Engineer: The target is a DUF6957 domain-containing protein from Pseudomonas, possibly just one domain of it: MQADLIEDVLCGPAQMFGGSRLGDEELIQLACEEFKGQSFCIVRNWMMLDLLLSDTQEREVRKQGLQPTVLFINHAVFDNEARVQTGDGFITGYQKDFHGCFFESEDALYILAGRGARKHVSLPAFQALSAYANVGITA

The starting design is a 78-residue minibinder: SELDVGRLPTDRPGARRFIEEALRVAREGETDDEFFRALNALSALKMQYRNYSDDQEMIEEILRALKIVRDRKAEAMQ

Backbone model:
């Protein structure tokens, strides 16, 4: 059962979503100029996960000024503070704001490069994924 | 490890070696972490081919590998 939930998240249907079309070198240069003094990370091979929480849980997240959305990231192209580890995937904190290709989470600004995916994920599926992925700071 | 999803192969021979490594990890693996690594690696490769290529033969090879990994996990949990 747990393997079926993880497979559905990783391989199941998702909405395709376009991030920045710039190459890595140009994107690094522009991000370093634009976001000087901020924590940021340029990422590829990413998926936005909209978590299907209970009404109570969702209200608690929103009370903190957050949305129940996270990124699952396989490739950190450039992390100006070296916070994201690569390898087995990385899950960010909850979304504060999302605009264009800029996903602001609790811990950093994530700049979405290339194409990725977006989908709704049940709490049990998210918990299954979280047992194996690296998890970022969430509070 | 050869299953680095941050450095996916860009050509057919590289993709086939990557698939073979994912299948080896799933075949020899005895932990949920090893099955996750195989599934995630193949999923990432599939995404790359679906987004940036019209190589249907490679996509079919990746899909067959995903089925093998899934079936082995089901048997291992038996």
């Amino acid at each position: 059962m747990q393997a079926d939930l993880i497979e559905d998240v990783l391989c199941g249907p998702a909405q395709m979503f376009g991030g920045s079309r710039l190459g890595d070198e140009e994107l690094i240069q522009l991000a370093c100029e634009e976001f000087k003094g901020q924590s940021f990370c340029i990422v590829r091979n990413w998926m936005m996960l909209d978590l299907l929480l209970s009404d109570t849980q969702e209200r608690e997240v929103r009370k903190q000024g957050l949305q129940p959305t996270v990124l699952f990231i396989n490739h950190a192209v450039f992390d100006n503070e070296a916070r994201v580890q690569t390898g087995d995937g990385f899950i960010t904190g909850y979304q504060k704001d999302f605009h264009g290709c800029f996903f602001e989470s609790e811990d950093a600004l994530y700049i979405l490069a290339g194409r990725g995916a977006r989908k709704h994920v049940s709490l049990p599926a998210f918990q299954a994924l979280s047992a194996y992925a690296n998890v970022g700071i969430t509070a | 490890s050869e299953l680095d999803v941050g450095r996916l192969p860009t050509d057919r021979p590289g993709a086939r070696r990557f698939i073979e490594e994912a299948l080896r990890v799933a075949r020899e693996g005895e932990t949920d972490d090893e099955f996750f690594r195989a599934l995630n690696a193949l999923s990432a490769l599939k995404m790359q081919y679906r987004n940036y290529s019209d190589d249907q033969e490679m996509i079919e090879e990746i899909l067959r590998a995903l089925k093998i990994v899934r079936d082995r996990k089901a048997e291992a949990m038996q």

Where do they meet?

Analyst: Mostly along the binder's second helix. Its F36 sits among target I6, L10, F72, D88, L129 and Y132, its R37 forms a salt bridge with target D88, and its far end reaches target R115. The third helix meets target A3, E7 and C11, and an early loop touches target N74 and H75. All structures and outcomes here come from comparing computed predictions, with nothing measured.

Engineer: The first trial changes binder V to H at position 5 and G to E at position 6. Is predicted binding tighter, looser or the same?

Analyst: Looser, so the starting design stays. In that early loop, V5 rests against target N74 and the G6 backbone hydrogen-bonds to target H75. The variant has no reliable modelled placement. The loop may need glycine's flexibility or lack room for larger residues, but the two mutations can't be judged separately.

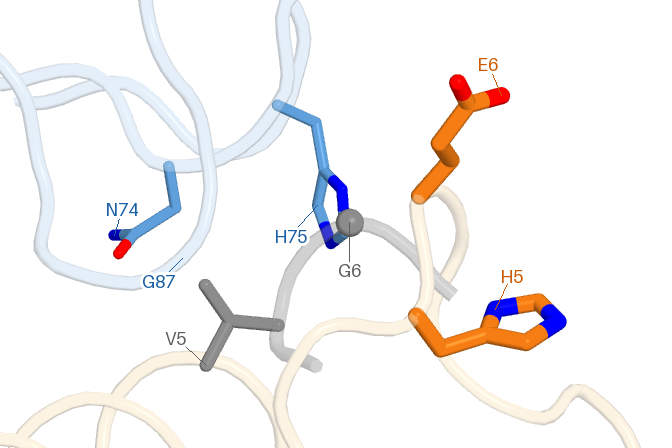
V to H at position 5 and G to E at position 6, with old side chains gray, new ones orange, and target N74, H75 and G87 blue. Each close-up shows one of several predicted models, with close polar atoms joined by dashes; some don't hold up in repeat predictions, and the text doesn't count them.

Engineer: Is the design expected to bind better with D to A at position 32 and F to M at position 36?

Analyst: No, worse. Binder D32 hydrogen-bonds to target Y132, beside the largely hydrophobic patch that binder F36 occupies. Alanine can't make that side-chain bond, and flexible methionine may replace a flat ring poorly. Either could matter, and the new contacts are uncertain.

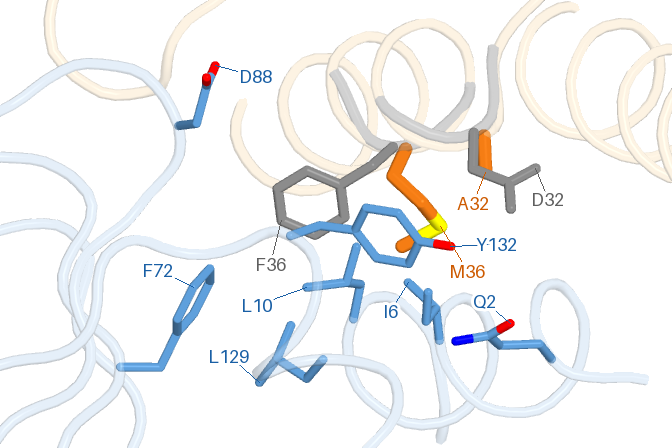
D to A at position 32 and F to M at position 36, overlaid on the earlier pose near target I6, L10 and Y132.

Engineer: What's N to A at position 40 likely to do to binding?

Analyst: Likely diminish it. Binder N40, midway along the second helix, lies against target F72 and hydrogen-bonds to target N74. The variant can't be placed with confidence, but alanine is plausibly too short to fill that space.

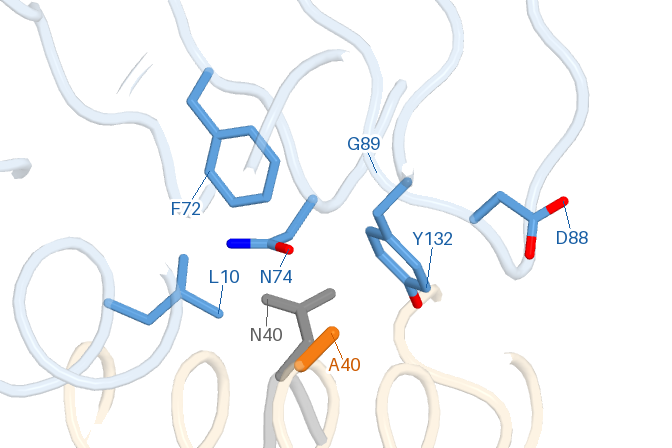
N to A at position 40, with target F72, N74 and D88.

Engineer: What's the verdict on K to Q at position 73?

Analyst: Looser predicted binding. Binder K73, on the third helix, leans on target A3. Glutamine may offer that methyl group less hydrocarbon surface, though without a dependable pose this is a guess.

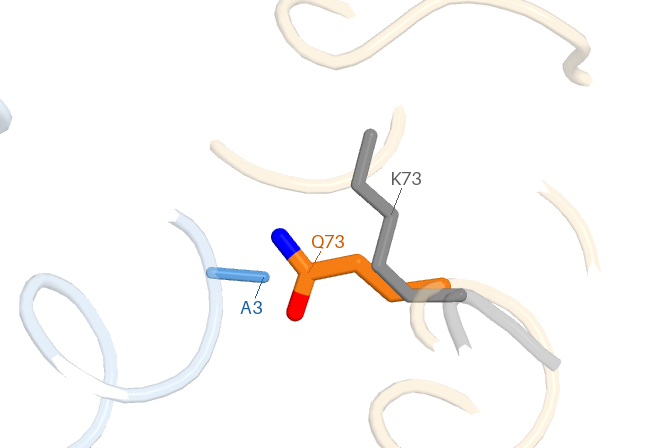
K to Q at position 73, overlaid on the earlier pose beside target A3.

Engineer: Does predicted binding improve with D to Q at position 33 and L to A at position 66?

Analyst: Yes, greatly, and this becomes the best design so far. Binder D33 only grazes target Y132, whereas Q33 packs against it and hydrogen-bonds to its backbone and to target D88. A longer, neutral side chain plausibly suits that acidic neighbor better. Binder A66 still touches target C11, as leucine does.

Elsewhere, binder F35, F36 and L39 gain contacts with target M1, A133 and E7 respectively, while binder G6 loses its bond to target H75. The contacts change more at 33 than at 66, but the credit belongs to the pair.

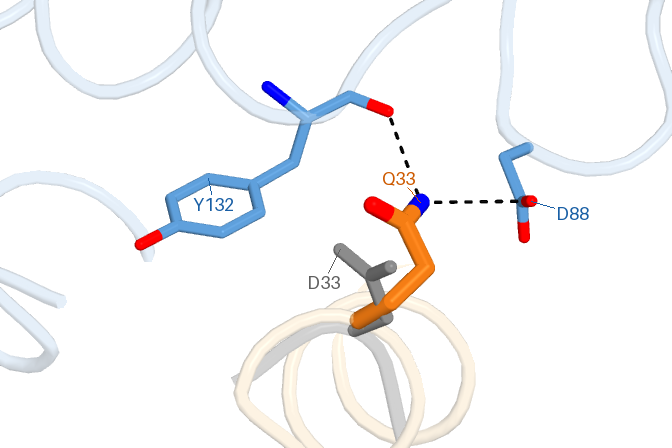
D to Q at position 33, with target D88 and Y132.

Engineer: With both carried forward, what's F to I at position 36 likely to do?

Analyst: Likely diminish binding sharply. Binder F36 now contacts target I6, D88, L129, Y132 and A133. Isoleucine gives no trustworthy pose. It is hydrophobic too, but its shorter, branched shape probably can't span the same surface.

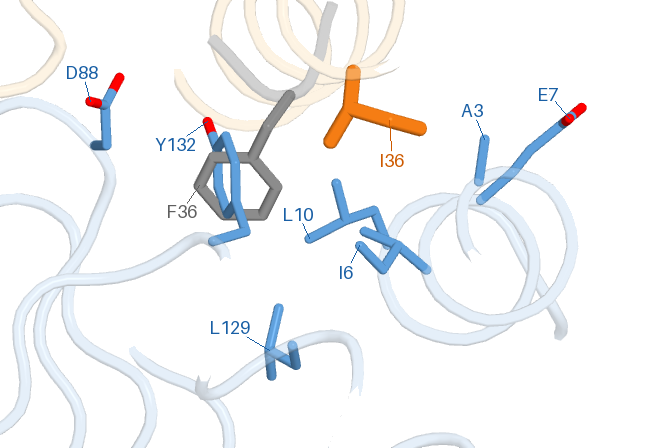
F to I at position 36, with target I6, D88, L129 and Y132.

Engineer: Tighter, looser or the same with V to R at position 5 and N to T at position 40?

Analyst: Much looser, by prediction. Both original residues touch target N74, and where their replacements settle is unclear. Arginine adds bulk and charge to the loop, while threonine branches close to the helix backbone. Either or both could be responsible.

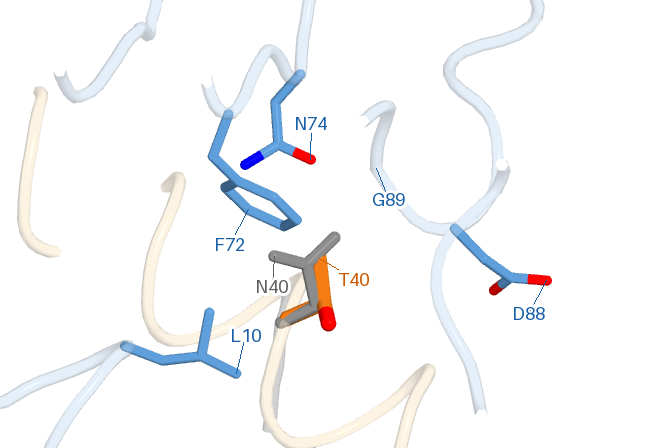
N to T at position 40, overlaid on the earlier pose near target F72 and N74.

Engineer: Is binding expected to be better with V to A at position 5 and D to A at position 32?

Analyst: No, far worse. Binder A5 still touches target N74, and binder A32 touches target Y132, but the aspartate's hydrogen bonds to Y132 and the target M1 backbone disappear. Binder F35, L39 and A44 also lose contacts with target M1, E7 and N45 respectively. The lost bonds may contribute, though neither mutation is isolated.

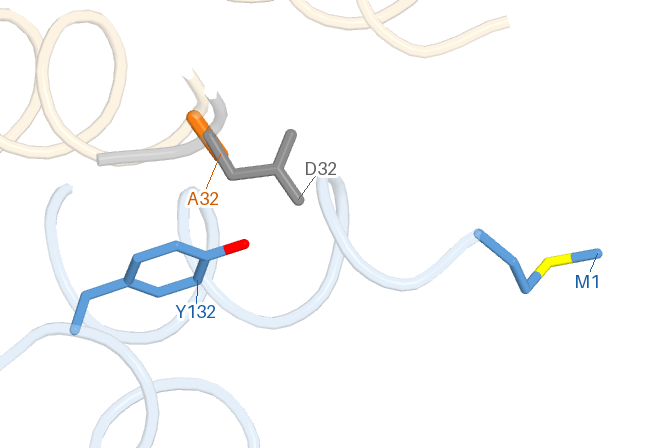
D to A at position 32, with target M1 and Y132.

Engineer: What's R to Y at position 50 likely to do to binding?

Analyst: Likely nothing, so arginine stays. Both side chains lie against target M16 from the far end of the binder's second helix, suggesting that an aromatic ring and arginine's long stem serve this methionine about equally.

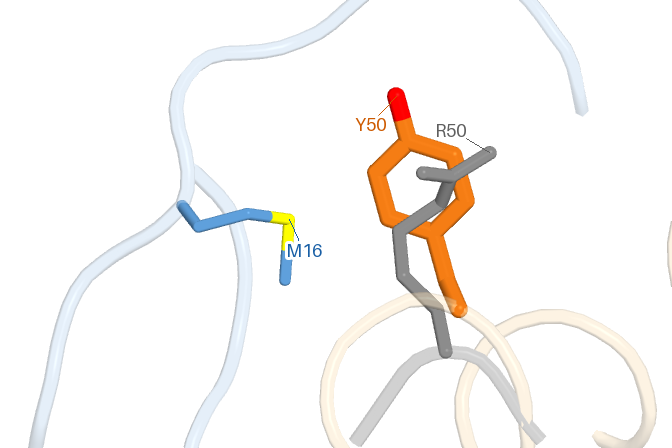
R to Y at position 50, beside target M16.

Engineer: Give a verdict on F to N at position 36.

Analyst: Much looser predicted binding. Phenylalanine covers target I6, L129 and Y132, while the asparagine variant has no convincing modelled position. A small polar amide probably leaves that hydrophobic patch unfilled.

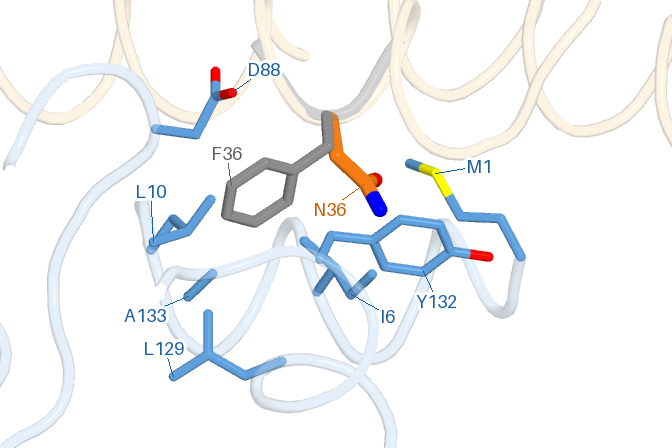
F to N at position 36, overlaid on the earlier pose near target I6, L129 and Y132.

Engineer: Is the binder predicted to hold the target better with R to K at position 70?

Analyst: No, about the same, and R70 is retained on the third helix. Lysine keeps the packing against target A3, D4 and E7 but loses the salt bridge to E7. A long, positive side chain may be enough beside this acidic stretch.

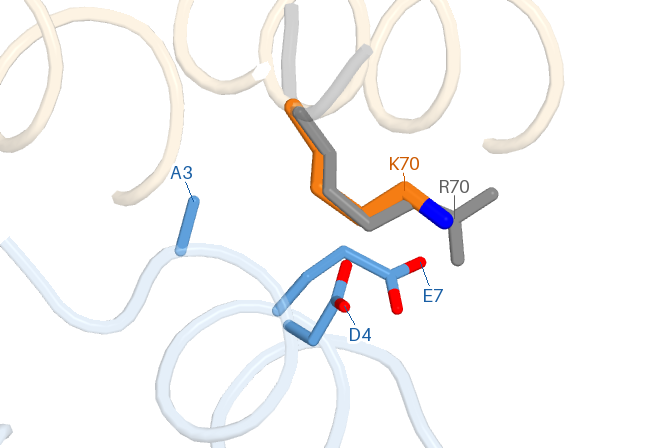
R to K at position 70, with target A3, D4 and E7.

Engineer: What's N to R at position 40 expected to do to binding?

Analyst: Likely nothing, so asparagine stays. Arginine keeps the contact with target F72 and the hydrogen bond to target N74. It also lies against target D88 and G89 and bonds to the backbone of target T86 and G87. The extra contacts bring no clear gain, perhaps because pinning down a flexible, charged side chain has its own cost.

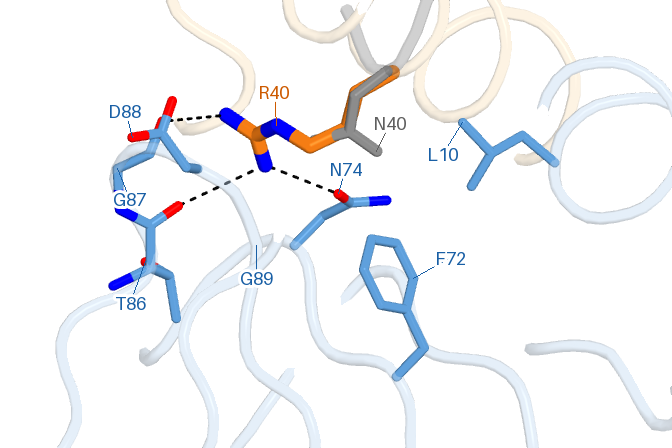
N to R at position 40, with target F72, N74, T86, G87, D88 and G89.

Engineer: Tighter, looser or the same with F to Y at position 36?

Analyst: Far looser, as computed. Tyrosine still meets target I6 and Y132 but loses target D88, L129 and A133, and binder R70 loses its salt bridge to target E7. The only addition is a hydroxyl, so the patch seems to have little room for a polar group at the ring's tip.

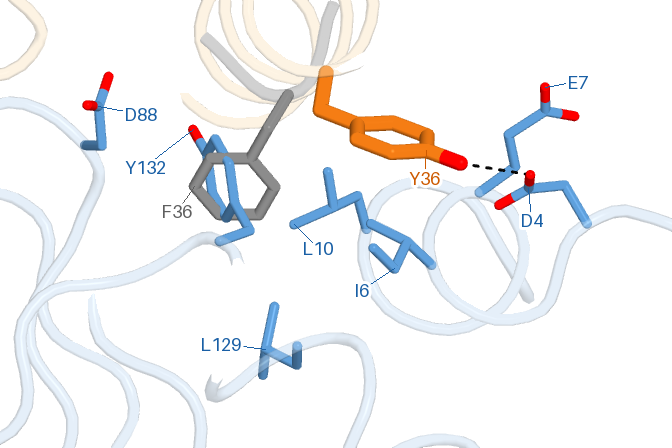
F to Y at position 36, with target I6, D88, L129 and Y132.

Engineer: Does predicted binding improve with K to L at position 46?

Analyst: Yes, and this is now the best design so far. On the second helix, binder K46 only brushes target C11 and G12, whereas leucine settles against C11. A nonpolar side chain plausibly suits cysteine better. Nearby, binder R50 leaves target M16 to hydrogen-bond with the backbone of target C11 and G12, and binder Y52 gains a bond to the target R115 backbone.

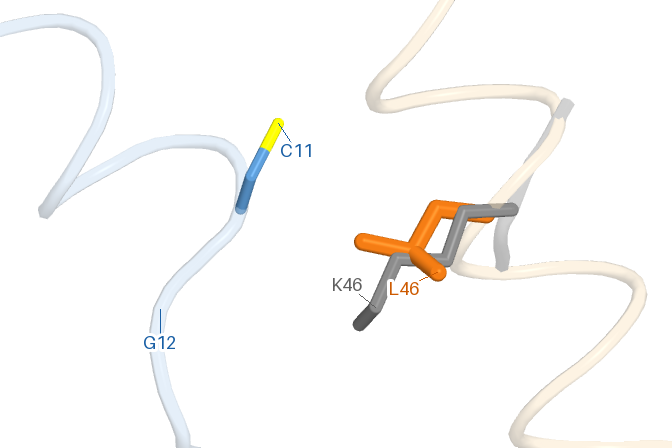
K to L at position 46, with target C11 and G12.

Engineer: Keeping that leucine, what's K to L at position 73 likely to do?

Analyst: Likely enhance binding, so it joins the best design so far. Binder K73 touches target M1 and A3, while leucine touches only A3. Binder M77 gains contacts with target Q2 and A3, and binder V5 with target T86. In exchange, binder D32 loses target M1, and binder Q33 stops packing against target Y132. With glutamine faring worse earlier, this position appears to favor hydrocarbon.

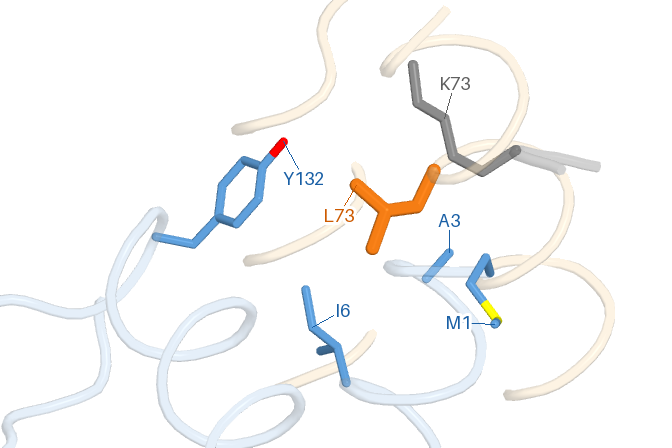
K to L at position 73, with target M1, A3, I6 and Y132.

Engineer: What's the verdict on D to P at position 32 with N to V at position 40?

Analyst: About the same predicted binding, and neither is kept. Proline rests on target Y132 without aspartate's hydrogen bond. Valine gives up target F72 and N74 for target D88, while binder A44 and M47 pick up target N74 and M47 respectively. Both hydrogen bonds seem dispensable in this combination, though one mutation could be offsetting the other.

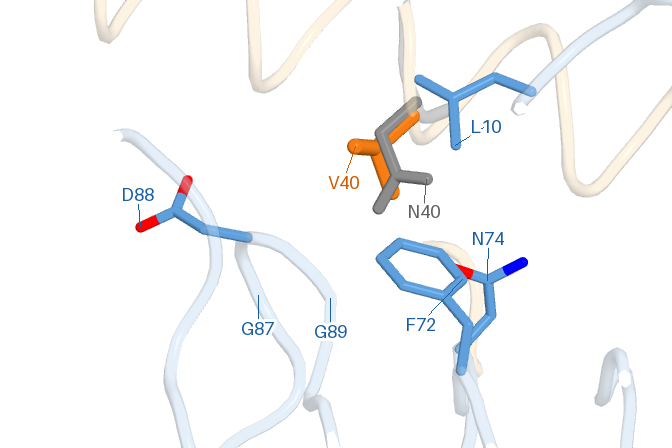
N to V at position 40, with target F72, N74 and D88.

Engineer: Is binding expected to be better with S to N at position 43 and N to F at position 51?

Analyst: No, about the same, so both second-helix residues stay as they are. Binder N43 still touches target L10 but lacks serine's bond to its backbone. Binder F51 keeps target M16 and R115 and adds target G116 and A117, losing asparagine's side-chain bond to R115. Binder M47 shifts from target W46 to target M47, and binder V5 loses target T86. Gains and losses may cancel.

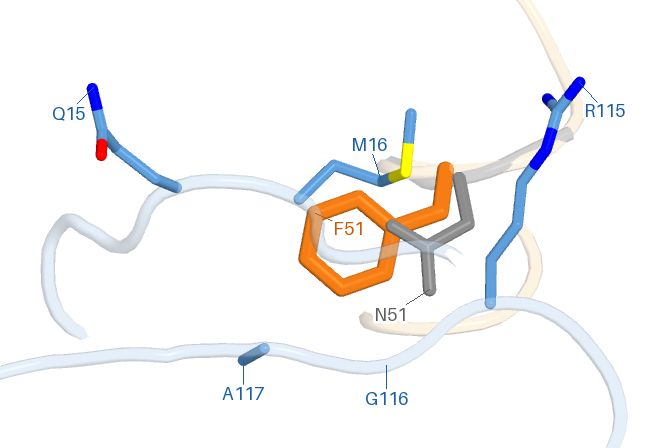
N to F at position 51, with target M16, R115, G116 and A117.

Engineer: What's N to L at position 40 likely to do to binding?

Analyst: Likely nothing, and asparagine remains. Leucine trades the hydrogen bond to target N74 for packing across target L10, F72, N74 and D88. Binder M47 gains target M47, while binder S43 loses its bond to target L10. Filling this space seems to matter more than polarity.

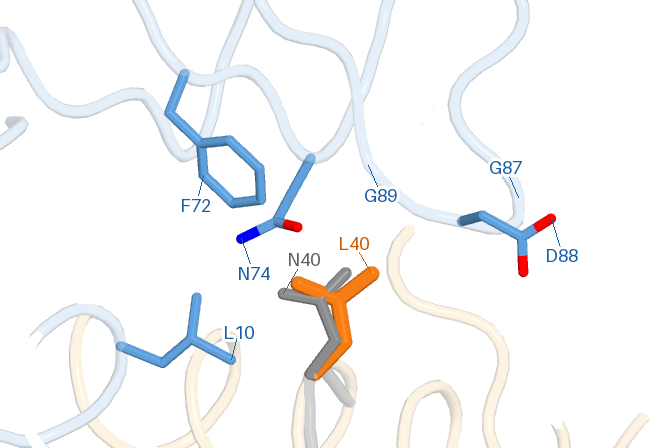
N to L at position 40, with target L10, F72, N74 and D88.

Engineer: Which design comes out best overall?

Analyst: The one carrying Q33, L46, A66 and L73, with a confidently modelled interface and far better predicted binding than the start: SELDVGRLPTDRPGARRFIEEALRVAREGETDQEFFRALNALSALLMQYRNYSDDQEMIEEILRAAKIVRDRLAEAMQ

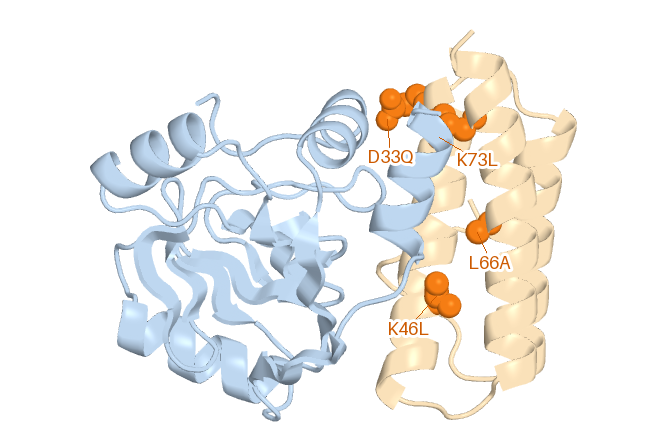
The final complex, with the target pale blue, the binder pale orange, and side chains that differ from the start as orange spheres.

Engineer: What does this target want from a binder?

Analyst: Above all, the predictions favor phenylalanine at binder position 36, against target I6, L129 and Y132. They favor leucine over lysine at 46 and 73, facing target C11 and A3, and glutamine at 33 together with alanine at 66.

Other positions are more forgiving. Asparagine, arginine and leucine all serve at 40, arginine or tyrosine at 50, and arginine or lysine at 70, beside the acidic target D4 and E7. Binder V5, G6 and D32 are sensible to keep, though the evidence comes only from paired mutations.

The predictions argue against alanine at 40, glutamine at 73, and most strongly against isoleucine, asparagine or even tyrosine at 36.